The target is human ribosomal protein eL22-like.

Target sequence: MAPQKDRKPKRSTWRFNLDLTHPVEDGIFDSGNFEQFLREKVKVNGKTGNLGNVVHIERFKNKITVVSEKQFSKRYLKYLTKKYLKKNNLRDWLRVVASDKETYELRYFQISQDEDESESED

Starting nanobody, numbered sequentially along the chain: EVQLLESGGGEVQPGGSLRLSCAASGFTVSKRIMSWYRQAPGKQREWVSTILPSGMTNYAESVKGRFTISRDNAKNTLYLQMSSLRAEDTAVYYCAALRGPRGGSSPSPRGLNFYWGQGTLVTVKP

All structures and outcomes described here are computed predictions, not experimental measurements.

## Variant 1

What does S105G+S108P do in the nanobody's CDR3 loop? The modelled interaction gets stronger, and this variant becomes the incumbent. Neither serine made much contact, whereas Pro108 rests against target Ile111. The binder also shifts, its Tyr37 and Thr50 gaining hydrogen bonds to target Asp26. A flexible glycine and a rigid proline may reshape the loop, but their contributions cannot be separated.

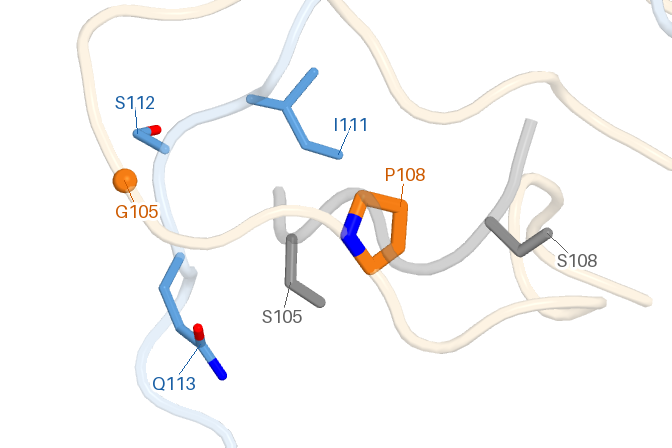
S105G+S108P near target Ile111, Ser112 and Gln113, with old side chains gray, new ones orange and target residues blue. Throughout, dashed lines are the polar contacts of just the one model drawn; the text goes by what most predictions agree on, which may be fewer bonds.

## Variant 2

How does M56L+R99L, spanning CDR2 and CDR3, fare? It is predicted to be damaging. Position 56 still only grazes target Asn88, while Leu99 trades the arginine's packing against target Ile111 for a glancing contact with Trp93. Binder Tyr37 also loses its hydrogen bond to target Asp26.

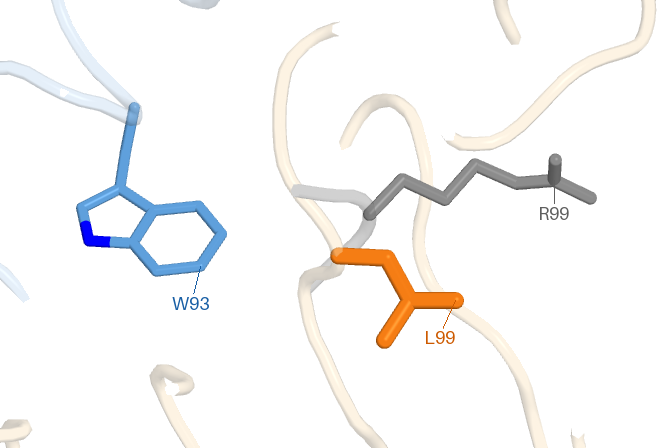
R99L beside target Trp93.

## Variant 3

What if CDR3 takes on the hydrophobic pair R99I+P101W? The modelled interaction weakens. Arg99 lay against target Ile111, and Pro101 against target Asp92, Trp93 and Phe109. The variant cannot be placed reliably, so what replaces those contacts is unknown.

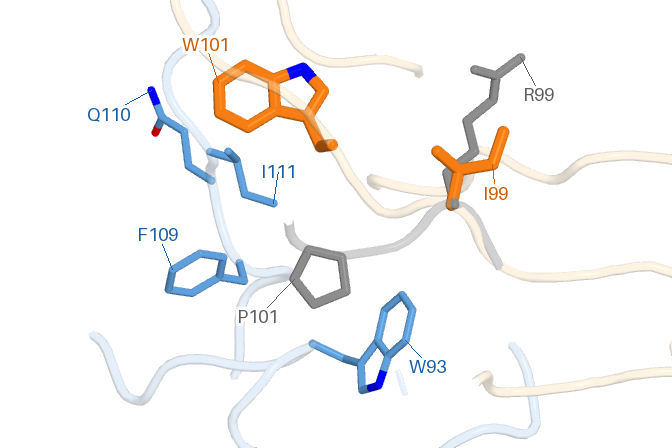
R99I+P101W with target Trp93, Phe109, Gln110 and Ile111.

## Variant 4

Where does P101V+G103L leave CDR3? The modelled interaction probably gets weaker. Val101 keeps target Phe109 and adds a backbone hydrogen bond with Gln110, but gives up Asp92 and Trp93. Leu103 packs against target Phe109 and Ile111, where glycine offered little, yet apparently does not compensate.

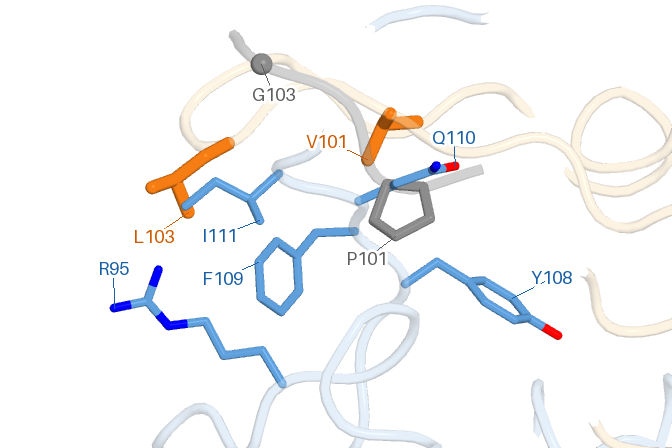
P101V+G103L near target Phe109, Gln110 and Ile111.

## Variant 5

Does I33L, an exchange of isomers in CDR1, matter? It is predicted to be damaging. Both side chains meet target Ile28 and Trp93, but the binder shifts, and its Tyr37, Trp47 and Thr50 lose their hydrogen bonds to target Asp26, with Tyr37 switching to that residue's backbone. Isoleucine's branching may help keep this network aligned.

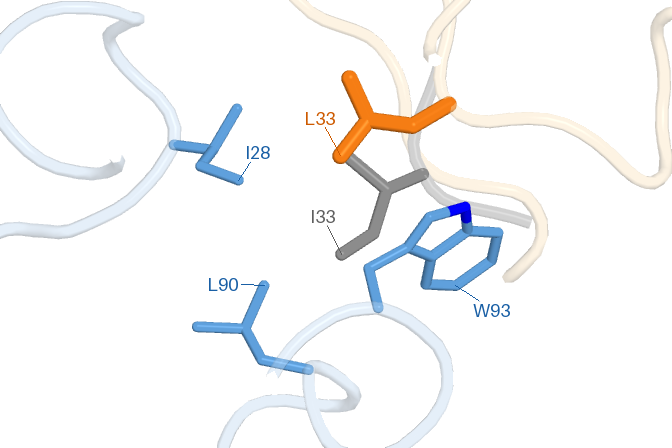
I33L among target Ile28, Leu90 and Trp93.

## Variant 6

What follows when T50W+P101Y puts aromatic rings in CDR2 and CDR3? The modelled interaction gets much weaker. Thr50 hydrogen-bonded to the target backbone at Asp26 and Gly27, a close approach that may leave no room for tryptophan. Pro101 is replaced too, and no dependable pose emerges to clarify the cause.

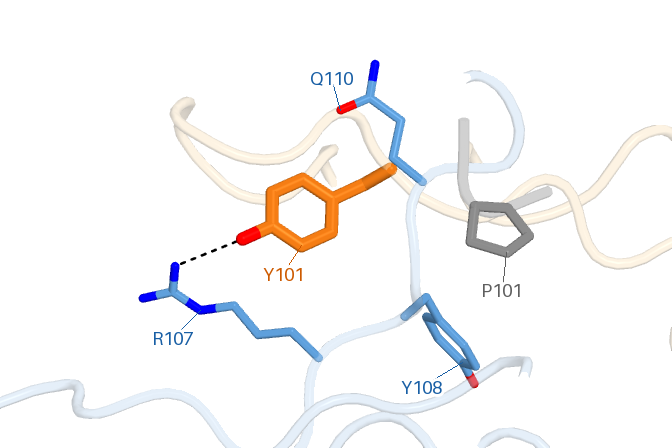
P101Y near target Arg107, Tyr108 and Gln110.

## Variant 7

How about L98Y+N113T, at opposite ends of CDR3? This pair is predicted to be severely damaging. Leu98 nestled against target Ile28, Trp93 and Tyr108, and Asn113 also met that tyrosine. A larger, more polar residue at 98 may fit this hydrophobic patch poorly, though the new arrangement is uncertain.

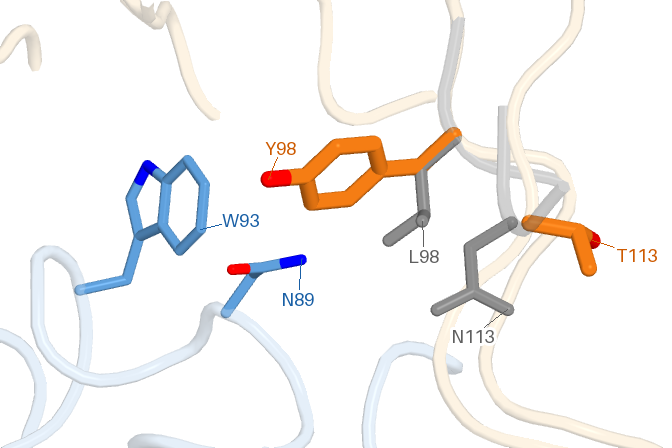
L98Y+N113T with target Asn89 and Trp93.

## Variant 8

What comes of S54N+P101I, in CDR2 and CDR3? A weaker modelled interaction. Asn54 turns a faint contact into a hydrogen bond to the backbone of target Asn88. Ile101, however, leaves target Asp92, Trp93 and Phe109 for Asp116, plausibly a poorer partner for a hydrocarbon side chain.

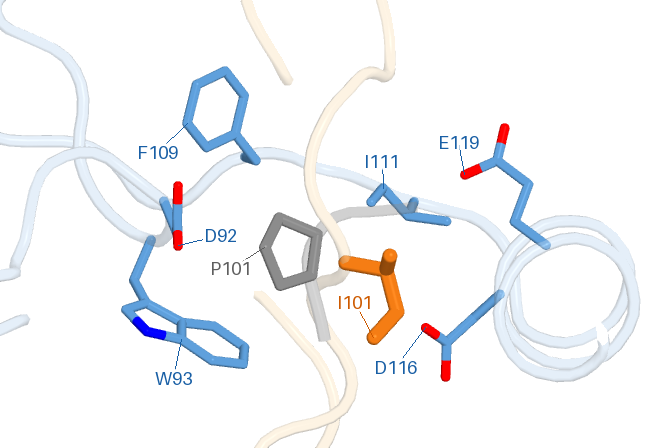
P101I with target Asp92, Trp93, Phe109 and Asp116.

## Variant 9

How does CDR3 respond to L98V+R102I? The modelled interaction weakens. Arg102 only skimmed the target, while Leu98 was well packed against it. Valine may be too short to replace leucine, but there is no trustworthy pose to confirm this.

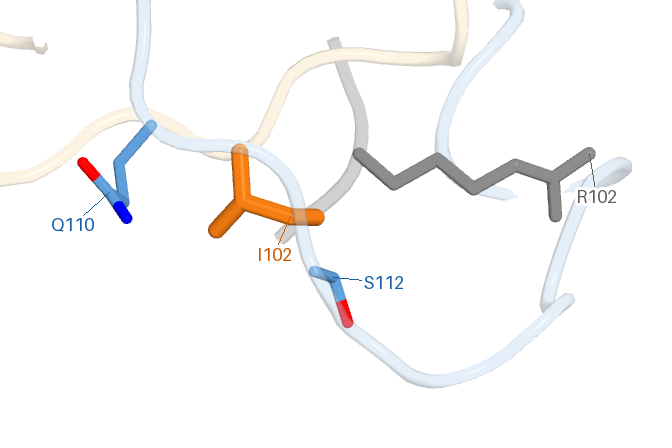
R102I near target Gln110 and Ser112.

## Variant 10

What is the effect of S35R in CDR1? It is predicted to be highly damaging. Ser35 sat just within reach of target Asp26, so a positive charge might seem complementary. The variant has no reliable placement, and a likely explanation is that arginine is too bulky for this space.

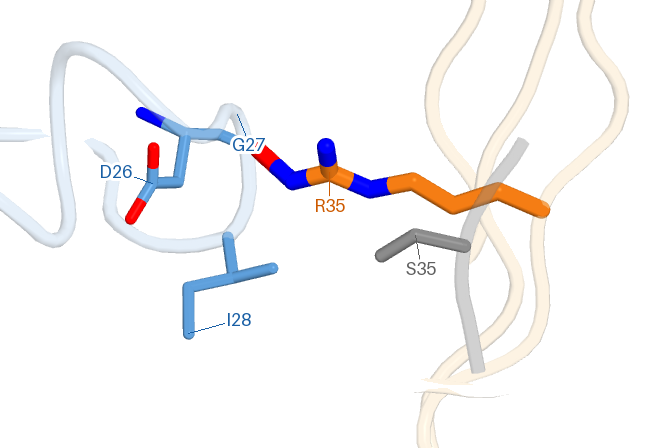
S35R beside target Asp26, Gly27 and Ile28.

## Variant 11

What happens with L98M+F114L in CDR3? The pair is predicted to be tolerated, without displacing the incumbent. Met98 retains target Trp93 and Tyr108 but drops Ile28, and Leu114 loses the phenylalanine's contact with target Asp26. New packing elsewhere, against target Asn88, Asn89 and Leu90, may offset the losses.

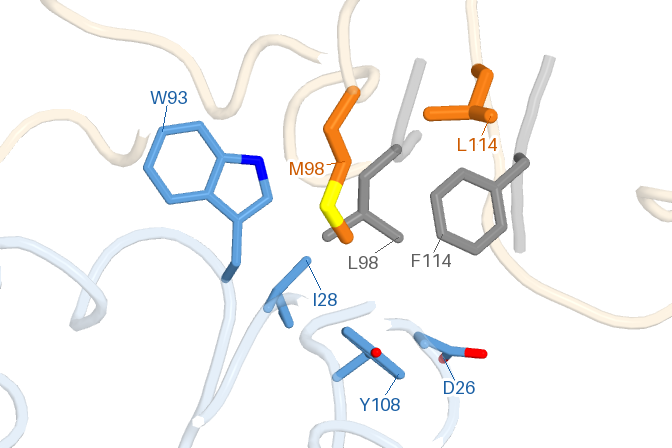
L98M+F114L with target Asp26, Ile28, Trp93 and Tyr108.

## Variant 12

What if G103L+G104Y gives two CDR3 glycines large side chains? The modelled interaction is about unchanged, and the incumbent stays. Where the glycines hardly reached the target, Leu103 meets its Arg95 and Phe109, and Tyr104 its Gln110. Added contacts evidently need not improve a prediction.

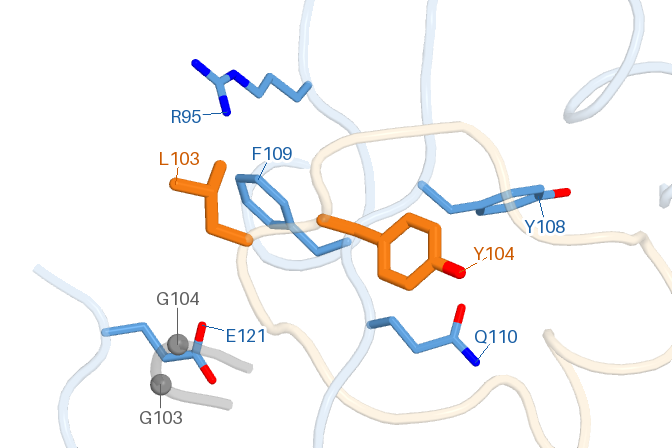
G103L+G104Y near target Arg95, Phe109, Gln110 and Glu121.

## Variant 13

How does P53V+M56L play out in CDR2? It is predicted to be advantageous, and both mutations join the incumbent. Val53 packs against target Trp93, which proline only brushed, while position 56 remains marginal at target Asn88. Better nonpolar cover of the indole ring is a plausible reason, although no variant tests P53V alone.

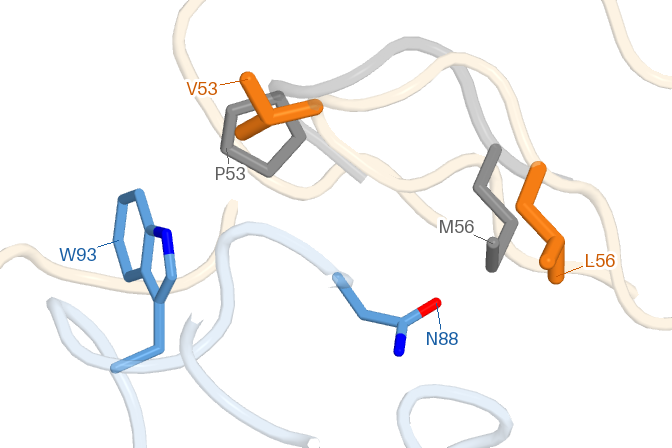
P53V+M56L beside target Asn88 and Trp93.

## Variant 14

What results when R99N+R102H replaces two CDR3 arginines? The modelled interaction gets weaker. Arg99 and Arg102 formed salt bridges with target Asp116 and Glu115, respectively. In a different pose, Asn99 makes little contact and His102 hydrogen-bonds to target Gln110 and Ile111. Losing charge complementarity with the target's acidic tail may be the cost.

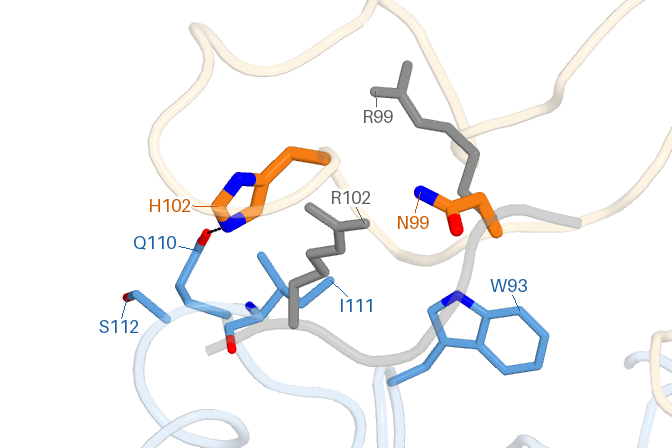
R99N+R102H with target Trp93, Gln110 and Ile111.

## Variant 15

Does G111V in CDR3 make a difference? The modelled interaction strengthens, making this the incumbent. Neither glycine nor valine touches the target consistently, and some packing elsewhere disappears, so the contacts do not explain the gain. Valine might restrict the loop's flexibility.

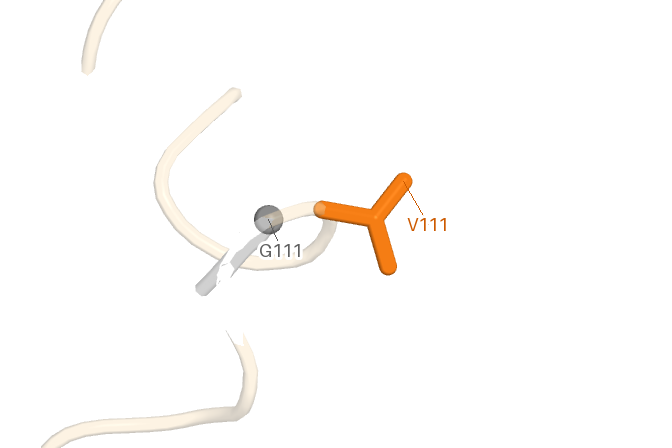
G111V, with no target residue near enough to show.

## Variant 16

Which way does L98S+P109T in CDR3 go? It is predicted to be damaging. Ser98 keeps target Trp93 but loses Tyr108. Thr109, unlike the proline, reaches target Tyr108 and Gln110, while binder Pro101 slips off target Phe109. A small polar residue at 98 seems a poor match for the aromatic surface.

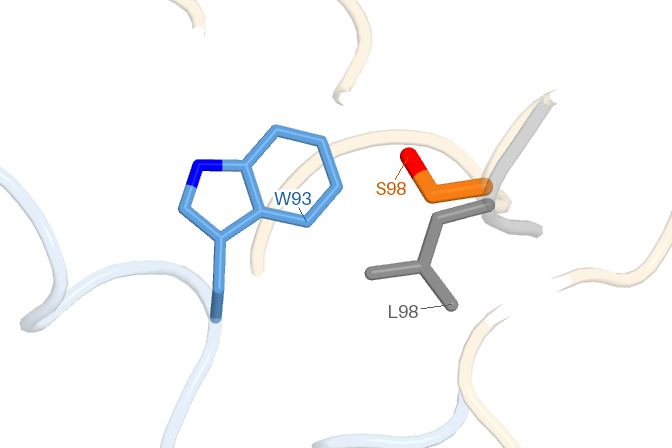
L98S beside target Trp93.

## Variant 17

What does P107R+R110Y bring to CDR3? The modelled interaction weakens. Arg110 packed against target His22 and formed salt bridges with Glu25 and Asp26. Both new residues engage the target's tail instead, Arg107 pairing with its Glu121. Those contacts may be worth less than the salt bridges they replace.

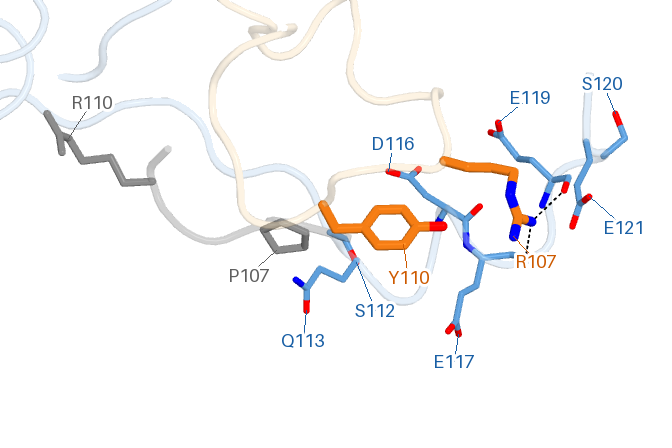
P107R+R110Y near target Gln113, Asp116, Glu117, Glu119 and Glu121.

## What the predictions favor

The best design is variant 15, carrying P53V+M56L+S105G+S108P+G111V. Its modelled interaction is much stronger than the starting nanobody's, and its interface is predicted with moderate confidence.

Final sequence: EVQLLESGGGEVQPGGSLRLSCAASGFTVSKRIMSWYRQAPGKQREWVSTILVSGLTNYAESVKGRFTISRDNAKNTLYLQMSSLRAEDTAVYYCAALRGPRGGGSPPPRVLNFYWGQGTLVTVKP

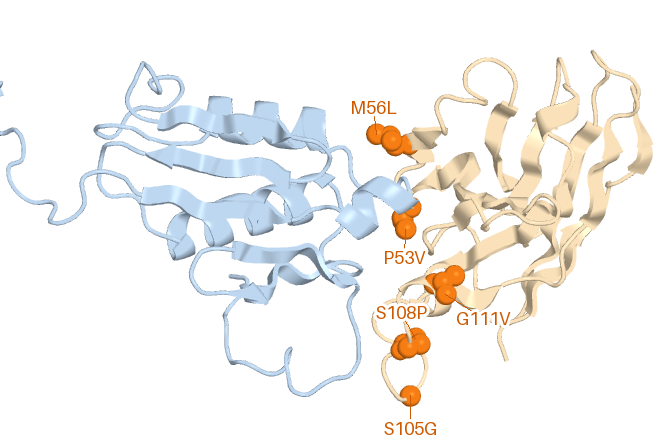
The final complex, with the target pale blue, the binder pale orange and side chains that differ from the start as orange spheres.

The predictions favor a binder that engages two neighboring regions. At target Asp26 and Gly27, framework residues Tyr37 and Trp47 and CDR2 residues Thr50 and Asn58 supply hydrogen bonds. Binder Phe114 adds packing, and Arg110 offers a positive charge to target Glu25 and Asp26.

The target's hydrophobic Ile28, Trp93, Tyr108 and Phe109 are met by aliphatic binder side chains: Ile33, Leu52, Val53, Leu98 and Pro101. Shape appears to matter. Isoleucine beats leucine at 33, only the methionine variant holds level with leucine at 98, and every variant replacing Pro101 fares worse or probably worse, though always with a second mutation. In CDR3, the predictions also favor Gly105 together with Pro108, and valine at 111.

They argue against arginine at 35 and, less directly because the mutations come in pairs, against bulk at 50, small or aromatic residues at 98, and removing the arginines at 99, 102 and 110.